A binder to this site on the glutamine amidotransferase subunit of a Bacteroidota aminodeoxychorismate synthase faced a mixed chemical problem. Aromatic and aliphatic side chains lay among acidic ones across helix, strand and loop, so covering the nonpolar surface also meant taking water from polar groups that needed partners.

Target sequence: MRIAIIDNYDSFTYNLFHIVEQYCDNCIVMRNNHVDWDELDTCDRIIFSPGPGLPSEVKVMGEILNKYAGQKAILGVCLGMQYIAEYYGARIYNLPEIIHGIPKVTLVTKPSEILFKNLPDTFNSGRYHSWAVSREQFPNCLSITSTDENEVIMSIRHKELDLCGVQFHPESIMTERGNLILKNWILA

Starting nanobody (VHH) sequence: EVQLVESGGGLVQPGGSLRLSCAASGFTDKNYKFGWFRQAPGQEREFVALIDYDGSEIDYSDSAKGRFTISRDNAKNTVYLQMNSLKPEDTGVYFCAAKVVETRGDYLILYTYWGQGTQVTVSS

Folding the sequences together gives this model.
């Protein structure tokens, strides 16, 4: 199995890679502005990394979704989740306060979600974001699979395609069982 | 060219100890991680331990923490797994792995090389 990480110039990409290497024989890390499409075509699974800014500022993830949604498993982390949501018609909004560096509770709202297999129904997660996916006019093709205590969307899954995303950082030390979340996705 | 050869497996009683060794050859440099993985019959191969090229970064699975110790001897290109307090659930084939990260143009590629495995059986 080969996994591609599309690096959105995120300081945590090494932490993602460090976890992925425990469960994967072959992994390639490509920057979002230098994607090798021939190499990417050989991959079975794709991770969109966290990153700065807004989803609309990174066009290549849309090109990847156009080509590979429905053909490869795709996981979006933080910015990457926001991109998947926006690609399918969700809106992004600015939070009243920036979430930075403090563990926050995530509530599993869909117990059948494979990402949370063998996790408790509530767990602390690391979050580093000022934008979130809106619940207003939320696309029918996506399911919400977890939230925070204020109903902010913490994870999503496409109803038909192998596409999912998490707003929290499974690679952060502040995320309880973040290794297990990534393991559950890699081995699904 | 690249070869990983495990040794030190065997039959041991619960509570016993074993020391696994893995000799590596055919690598052009020493900048790679060593790991131990295991596979019980009918189960997927699972992570046990991983050690960086200079030993500065070590990771263990939850089942290995506190009982197993990974170490490496770079002069001999050899990685070890000291397994203490062995349990029947530790039974399986133990594989040595080398994880090499290479730069190719603007991106990084992970390659994993595997040994053939050595059997560990923990039973009364």
């Amino acid at each position: 199995m080969r996994i591609a990480i599309i690096d959105n110039y995120d300081s945590f990409t090494y932490n993602l890679f460090h976890i992925v290497e425990q469960y994967c024989d072959n992994c390639i890390v490509m920057r979002n502005n230098h994607v090798d499409w021939d190499e990417l075509d050989t991959c079975d699974r794709i991770i969109f990394s966290p990153g700065p800014g807004l989803p609309s500022e990174v066009k290549v993830m849309g090109e990847i979704l156009n080509k590979y949604a429905g053909q490869k498993a795709i996981l979006g982390v933080c910015l990457g989740m926001q991109y998947i949501a926006e690609y399918y018609g969700a809106r992004i909004y600015n939070l009243p306060e920036i979430i930075h560096g403090i563990p926050k509770v995530t509530l599993v709202t869909k117990p059948s979600e494979i990402l949370f297999k063998n996790l408790p129904d509530t767990f602390n997660s690391g979050r580093y974001h000022s934008w979130a996916v809106s619940r207003e006019q939320f696309p029918n093709c996506l399911s919400i699979t977890s939230t925070d205590e204020n109903e902010v969307i913490m994870s999503i899954r496409h109803k038909e395609l192998d596409l999912c995303g998490v707003q929290f950082h499974p690679e952060s030390i502040m995320t309880e069982r973040g290794n297990l979340i990534l393991k559950n996705w890699i081995l699904a | 060219e690249v070869q990983l050869v495990e040794s030190g497996g065997g039959l041991v009683q619960p509570g016993g100890s074993l020391r696994l060794s893995c000799a590596a050859s055919g690598f052009t440099d020493k900048n790679y991680k060593f790991g131990w993985f295991r596979q019980a019959p009918g189960q997927e191969r699972e992570f046990v331990a991983l050690i960086d090229y200079d030993g500065s970064e070590i990771d263990y699975s939850d089942s290995a923490k506190g009982r197993f110790t990974i170490s490496r001897d770079n002069a001999k290109n050899t990685v070890y797994l000291q397994m203490n307090s062995l349990k029947p659930e530790d039974t399986g084939v133990y594989f040595c792995a080398a994880k090499v990260v290479e730069t190719r143009g603007d991106y990084l590629i992970l390659y994993t090389y595997w040994g053939q495995g050595t059997q560990v059986t923990v039973s009364s």

All structures and outcomes were computed, not measured, with each predicted complex judged at its interface. Each design was compared with the parent sequence, the best up to that point. Numbering is sequential along each chain rather than by an antibody scheme, and residues belong to the binder unless marked as the target's.

## Design 1: E102T

E102T scored above the starting sequence and was carried forward. Neither residue at this CDR3 position made a lasting target contact. Nearby, L108 gained packing against target V29, while Y107 lost its hydrogen bond to target D36 and its contact with target E39. The benefit was presumably indirect, perhaps from removing negative charge near an acidic surface.

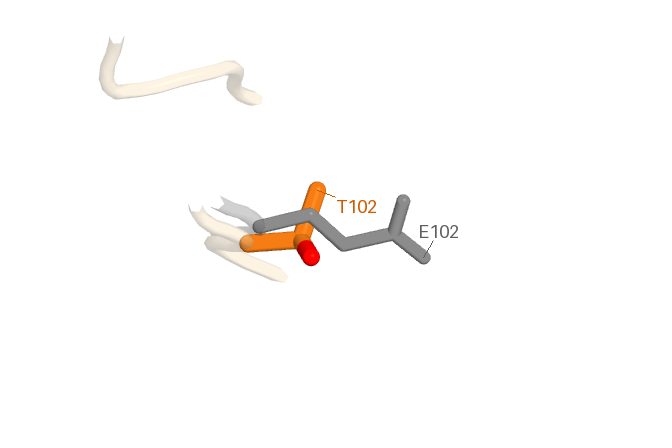
E102T is shown with the old side chain in gray and the new in orange, with no target residue (blue in other close-ups) near enough to draw. Here and below, any dashes link polar atoms that lie close in one sampled model; the discussion ignores those that don't recur across predictions.

## Design 2: D59Y

The CDR2 mutation D59Y scored below the parent sequence and was dropped. Aspartate and tyrosine each only grazed target Q22, so the ring added no substantial contact. The contacts did not explain the decline.

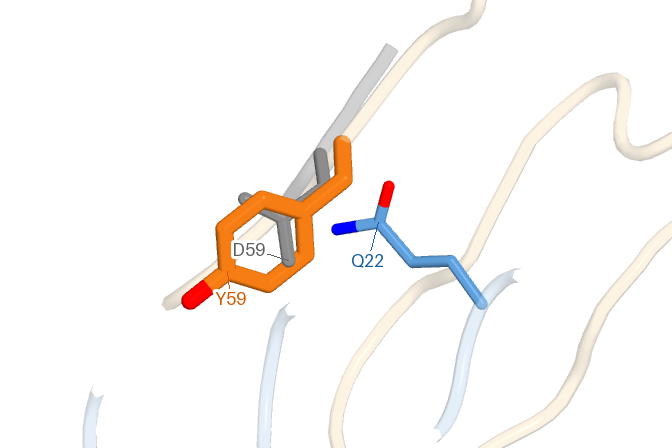
D59Y is shown beside target Q22.

## Design 3: D59E

With D59E, the design scored about level with the parent sequence, which was retained. Glutamate kept the charge and the marginal contact with target Q22. L108 gained packing against target F17, without a net benefit.

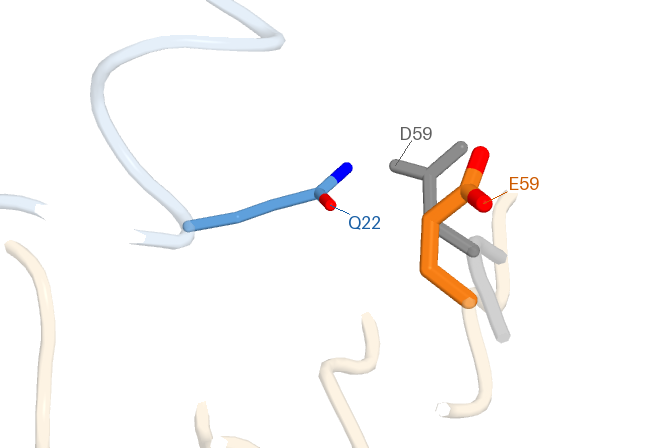
D59E is shown with target Q22.

## Design 4: T112N

T112N, in CDR3, scored far below the parent sequence. T112 had rested against target D25, pairing with it backbone to backbone and also hydrogen-bonding to its main chain through the side chain. The variant could not be placed reliably on the target, suggesting that polarity alone did not replace threonine's geometry.

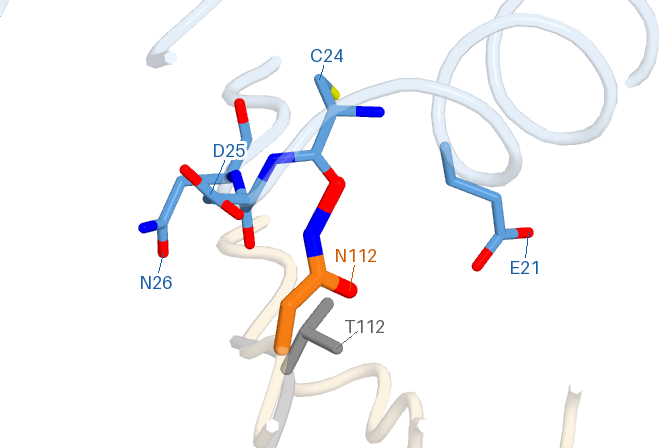
T112N is shown with target E21, C24, D25 and N26.

## Design 5: K99Y

The design carrying K99Y in CDR3 scored far below the parent sequence. K99 had lain against target E21 and hydrogen-bonded to the backbone of target E21 and C24. No dependable binding mode emerged with tyrosine, whose rigid, neutral ring probably could not reach those carbonyls as a flexible amine did.

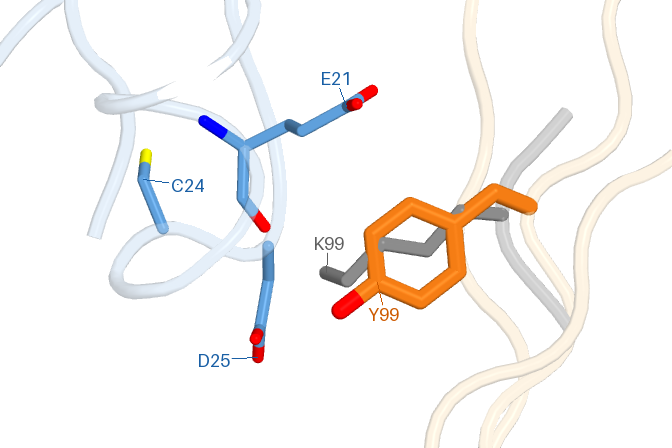
K99Y is overlaid on the parent's pose, with target E21, C24 and D25.

## Design 6: T112L

T112L scored far below the parent sequence, and its placement on the target was uncertain. Leucine lacked the hydroxyl that threonine had offered the backbone of target D25. Like asparagine, it also lacked the β-branching that may have kept this segment extended for backbone pairing.

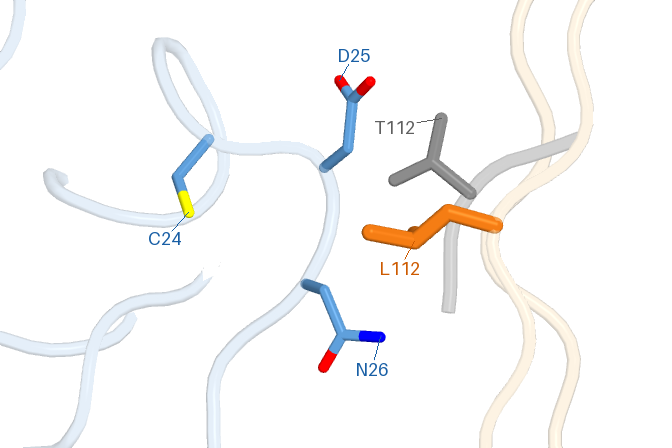
T112L is superimposed on the parent's pose, beside target C24, D25 and N26.

## Design 7: I109Y

Introducing I109Y into CDR3 gave a design that scored far below the parent sequence. I109 had packed against target I28, between L108 and L110, which paired with the target strand's backbone. No reliable complex was predicted with tyrosine, whose bulk may have disturbed that pairing.

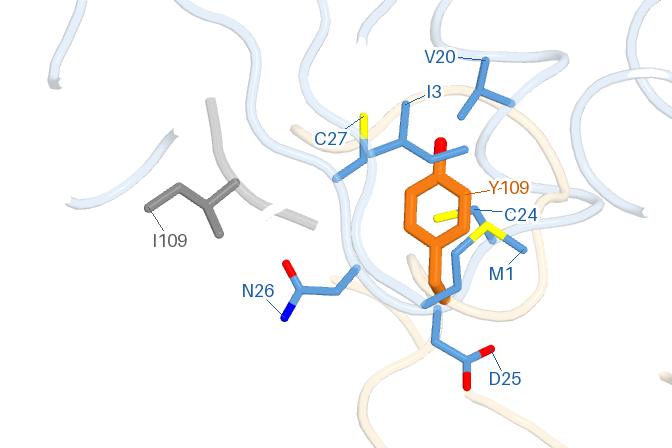
I109Y is laid onto the parent's pose, with target residues including C24, D25, N26 and C27.

## Design 8: V101A

V101A scored far below the parent sequence. This CDR3 valine had made a nonpolar contact with target F17, and the alanine variant had no well-defined position on the target. A lone methyl group was probably too short to cover the aromatic ring.

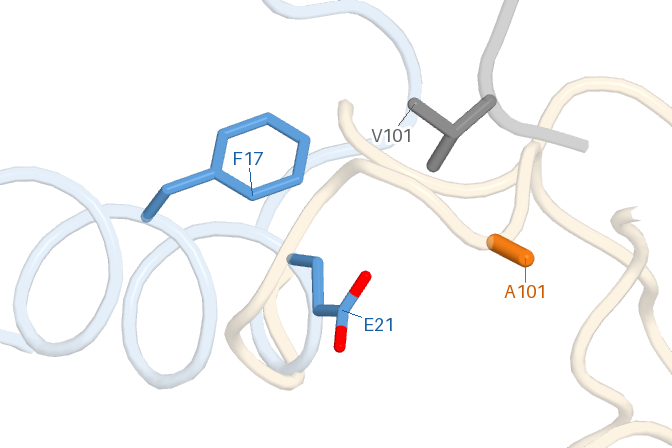
V101A is overlaid on the parent's pose, near target F17 and E21.

## Design 9: Y111N

The CDR3 mutation Y111N scored above the parent sequence and was kept alongside E102T. Both side chains merely brushed target D25 and N26. Elsewhere, D62 formed a salt bridge with target R177 and L108 settled against target F17. Removing a little-used ring may have let the nanobody seat differently, although the same L108 contact had not lifted D59E.

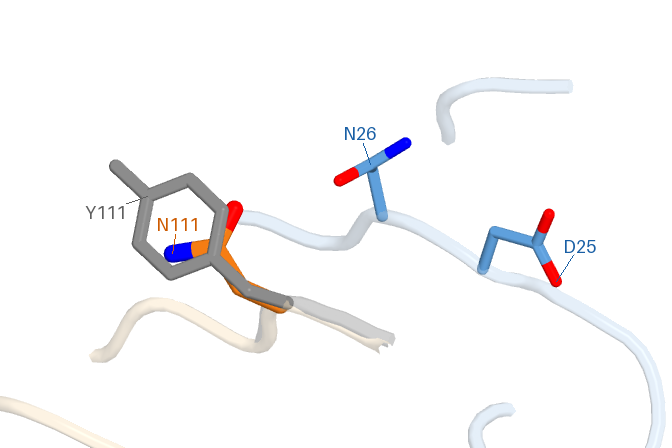
Y111N is shown with target D25 and N26.

## Design 10: D52N

D52N scored on a par with the parent sequence and was not adopted. Neither the acid nor the amide at this CDR2 position engaged the target consistently, so its charge appeared to matter little.

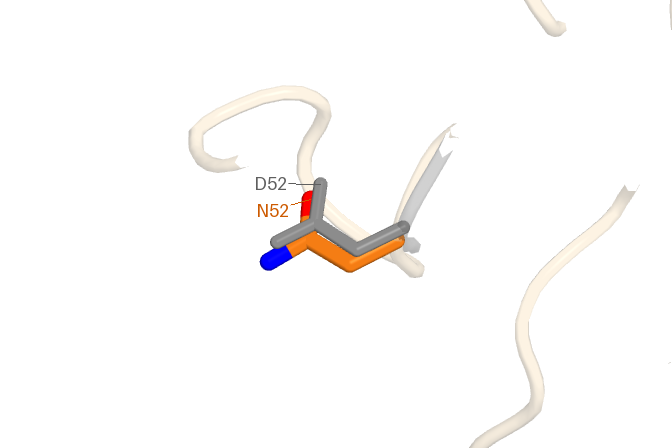
D52N is shown with no target residue close enough to draw.

## Design 11: L110D

With L110D in CDR3, the design scored far below the parent sequence. L110 had nestled among target F17, E21, D25 and C27 while pairing with the backbone of target C27. The variant yielded no trustworthy pose. Aspartate probably both removed nonpolar packing and brought a negative charge close to the target's carboxylates.

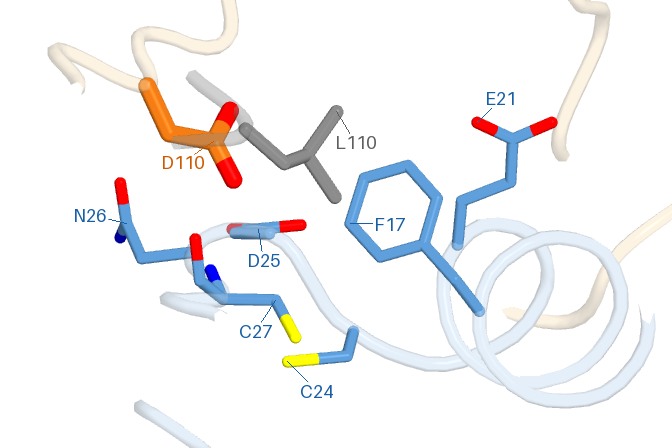
L110D is laid onto the parent's pose, with target residues including F17, E21, D25 and C27.

## Design 12: F34I

F34I, in CDR1, scored above the parent sequence and joined E102T and Y111N. Neither residue held a persistent target contact, and packing was lost between L50 and target E21 and between L110 and target D25. These changes did not explain the gain, which may have arisen within the nanobody's own fold.

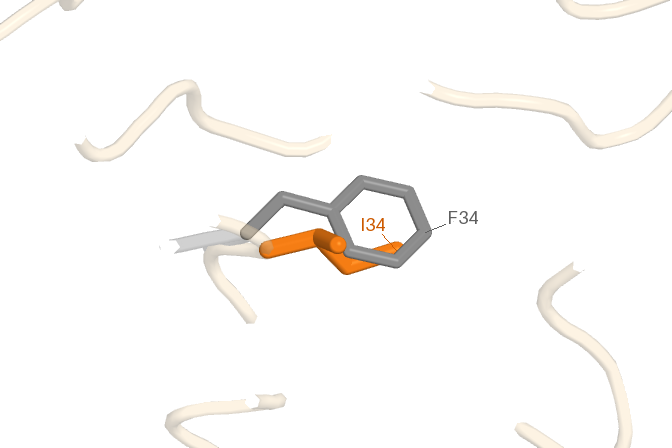
F34I is shown without target residues, none being close enough to draw.

## Design 13: D106H

The design with D106H in CDR3 scored below the parent sequence. Histidine still lay against target H34 but lost the hydrogen bond that aspartate had made to it. Neighboring Y107 also lost its packing and hydrogen bonds with target H34, bonding instead to target D36. The short carboxylate probably helped organize this polar network.

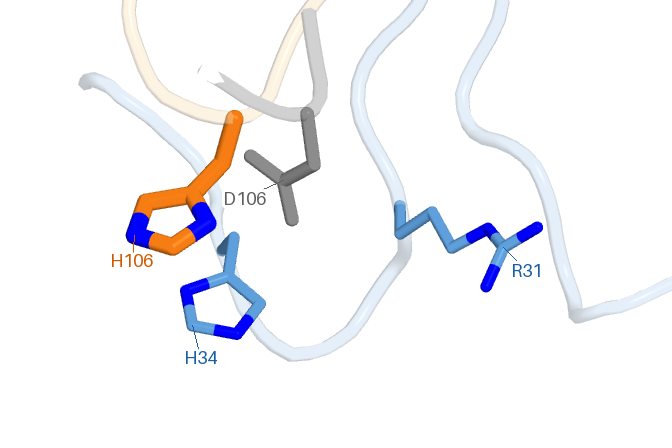
D106H is shown with target R31 and H34.

## Design 14: I109W

I109W scored far below the parent sequence. Tryptophan preserved the packing against target I28, and L110 regained contact with target D25, but Y107 lost a hydrogen bond to target H34. As with tyrosine, a large ring seemed a poor fit beside the paired strands.

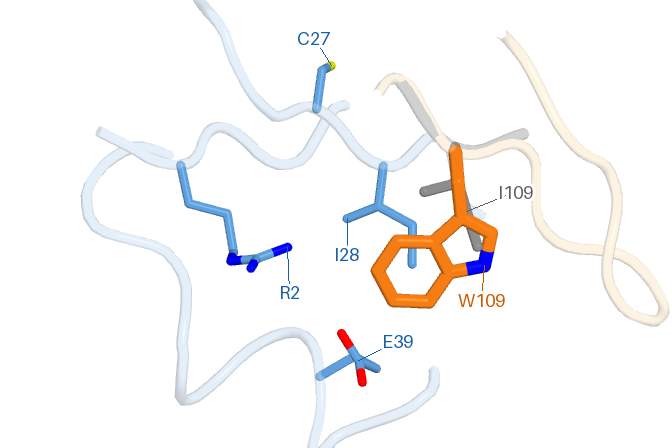
I109W is shown with target R2, C27, I28 and E39.

## Design 15: I109N

At the same position, I109N scored far below the parent sequence. Asparagine exchanged packing against target I28 for a hydrogen bond to target R2. L110 again contacted target D25, while Y107 lost its hydrogen bonds to target H34. Together with the aromatic variants, this suggested a need for a compact, nonpolar and perhaps β-branched residue.

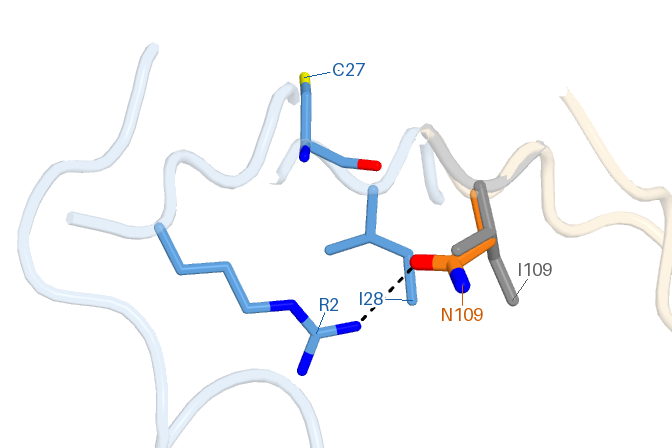
I109N is shown with target R2, C27 and I28.

## Design 16: L50K

L50K, in CDR2, scored far below the parent sequence. Leucine had only skimmed target E21 and Q22, and lysine found no stable partner despite the nearby acid. L110 gained contact with target D25, but K33 no longer packed against target E21, nor F47 against target Q22. Leucine may therefore have served mainly to support these binder residues.

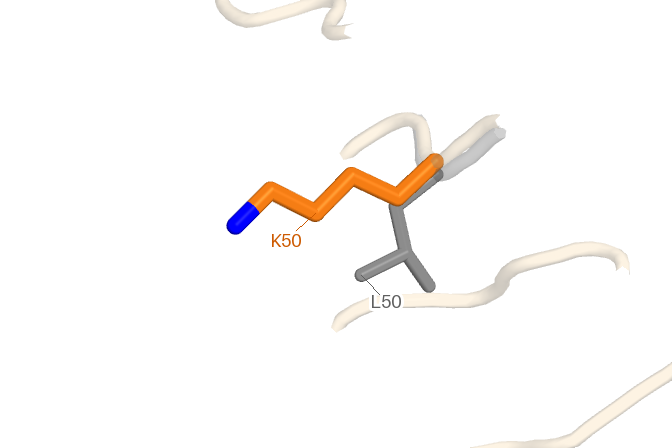
L50K is shown with the parent laid onto the variant's pose and no target residue near enough to draw.

## The best design and the target's preferences

The best design, F34I/E102T/Y111N, scored far above the start, and its interface was predicted with confidence.

Final sequence: EVQLVESGGGLVQPGGSLRLSCAASGFTDKNYKIGWFRQAPGQEREFVALIDYDGSEIDYSDSAKGRFTISRDNAKNTVYLQMNSLKPEDTGVYFCAAKVVTTRGDYLILNTYWGQGTQVTVSS

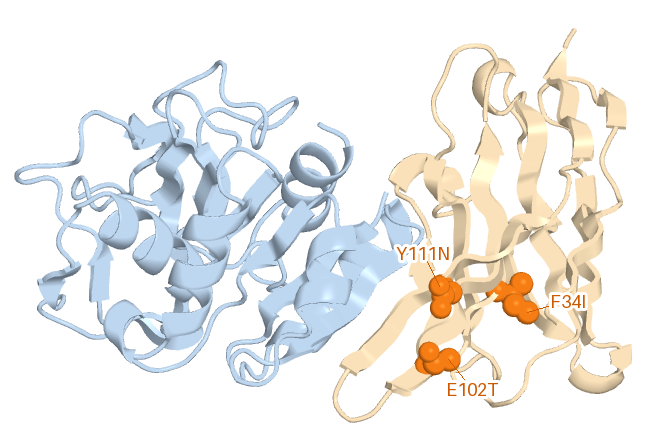
The whole final complex is shown with the target in pale blue, the binder in pale orange and the side chains of F34I/E102T/Y111N as orange spheres.

The predictions favored an extended CDR3 in which L108, L110 and T112 paired with the backbone of target V29, C27 and D25, respectively. Around this pairing they favored aliphatic side chains, with V101, L108 and L110 covering target F17 and I109 meeting target I28. The amine of K99 and hydroxyl of T112 served the target backbone, while the carboxylate of D106 joined Y107 at target H34. Salt bridges from K33 to target E21 and from R104 to target D36 and E39 complemented the site's acids, although neither binder position was varied.

The gains came from smaller residues at positions with little or no direct contact. At the interface, the predictions favored keeping threonine at 112 and lysine at 99, and avoiding truncation at 101, aromatic or amide side chains at 109, an acid at 110, histidine at 106, tyrosine at 59 and lysine at 50.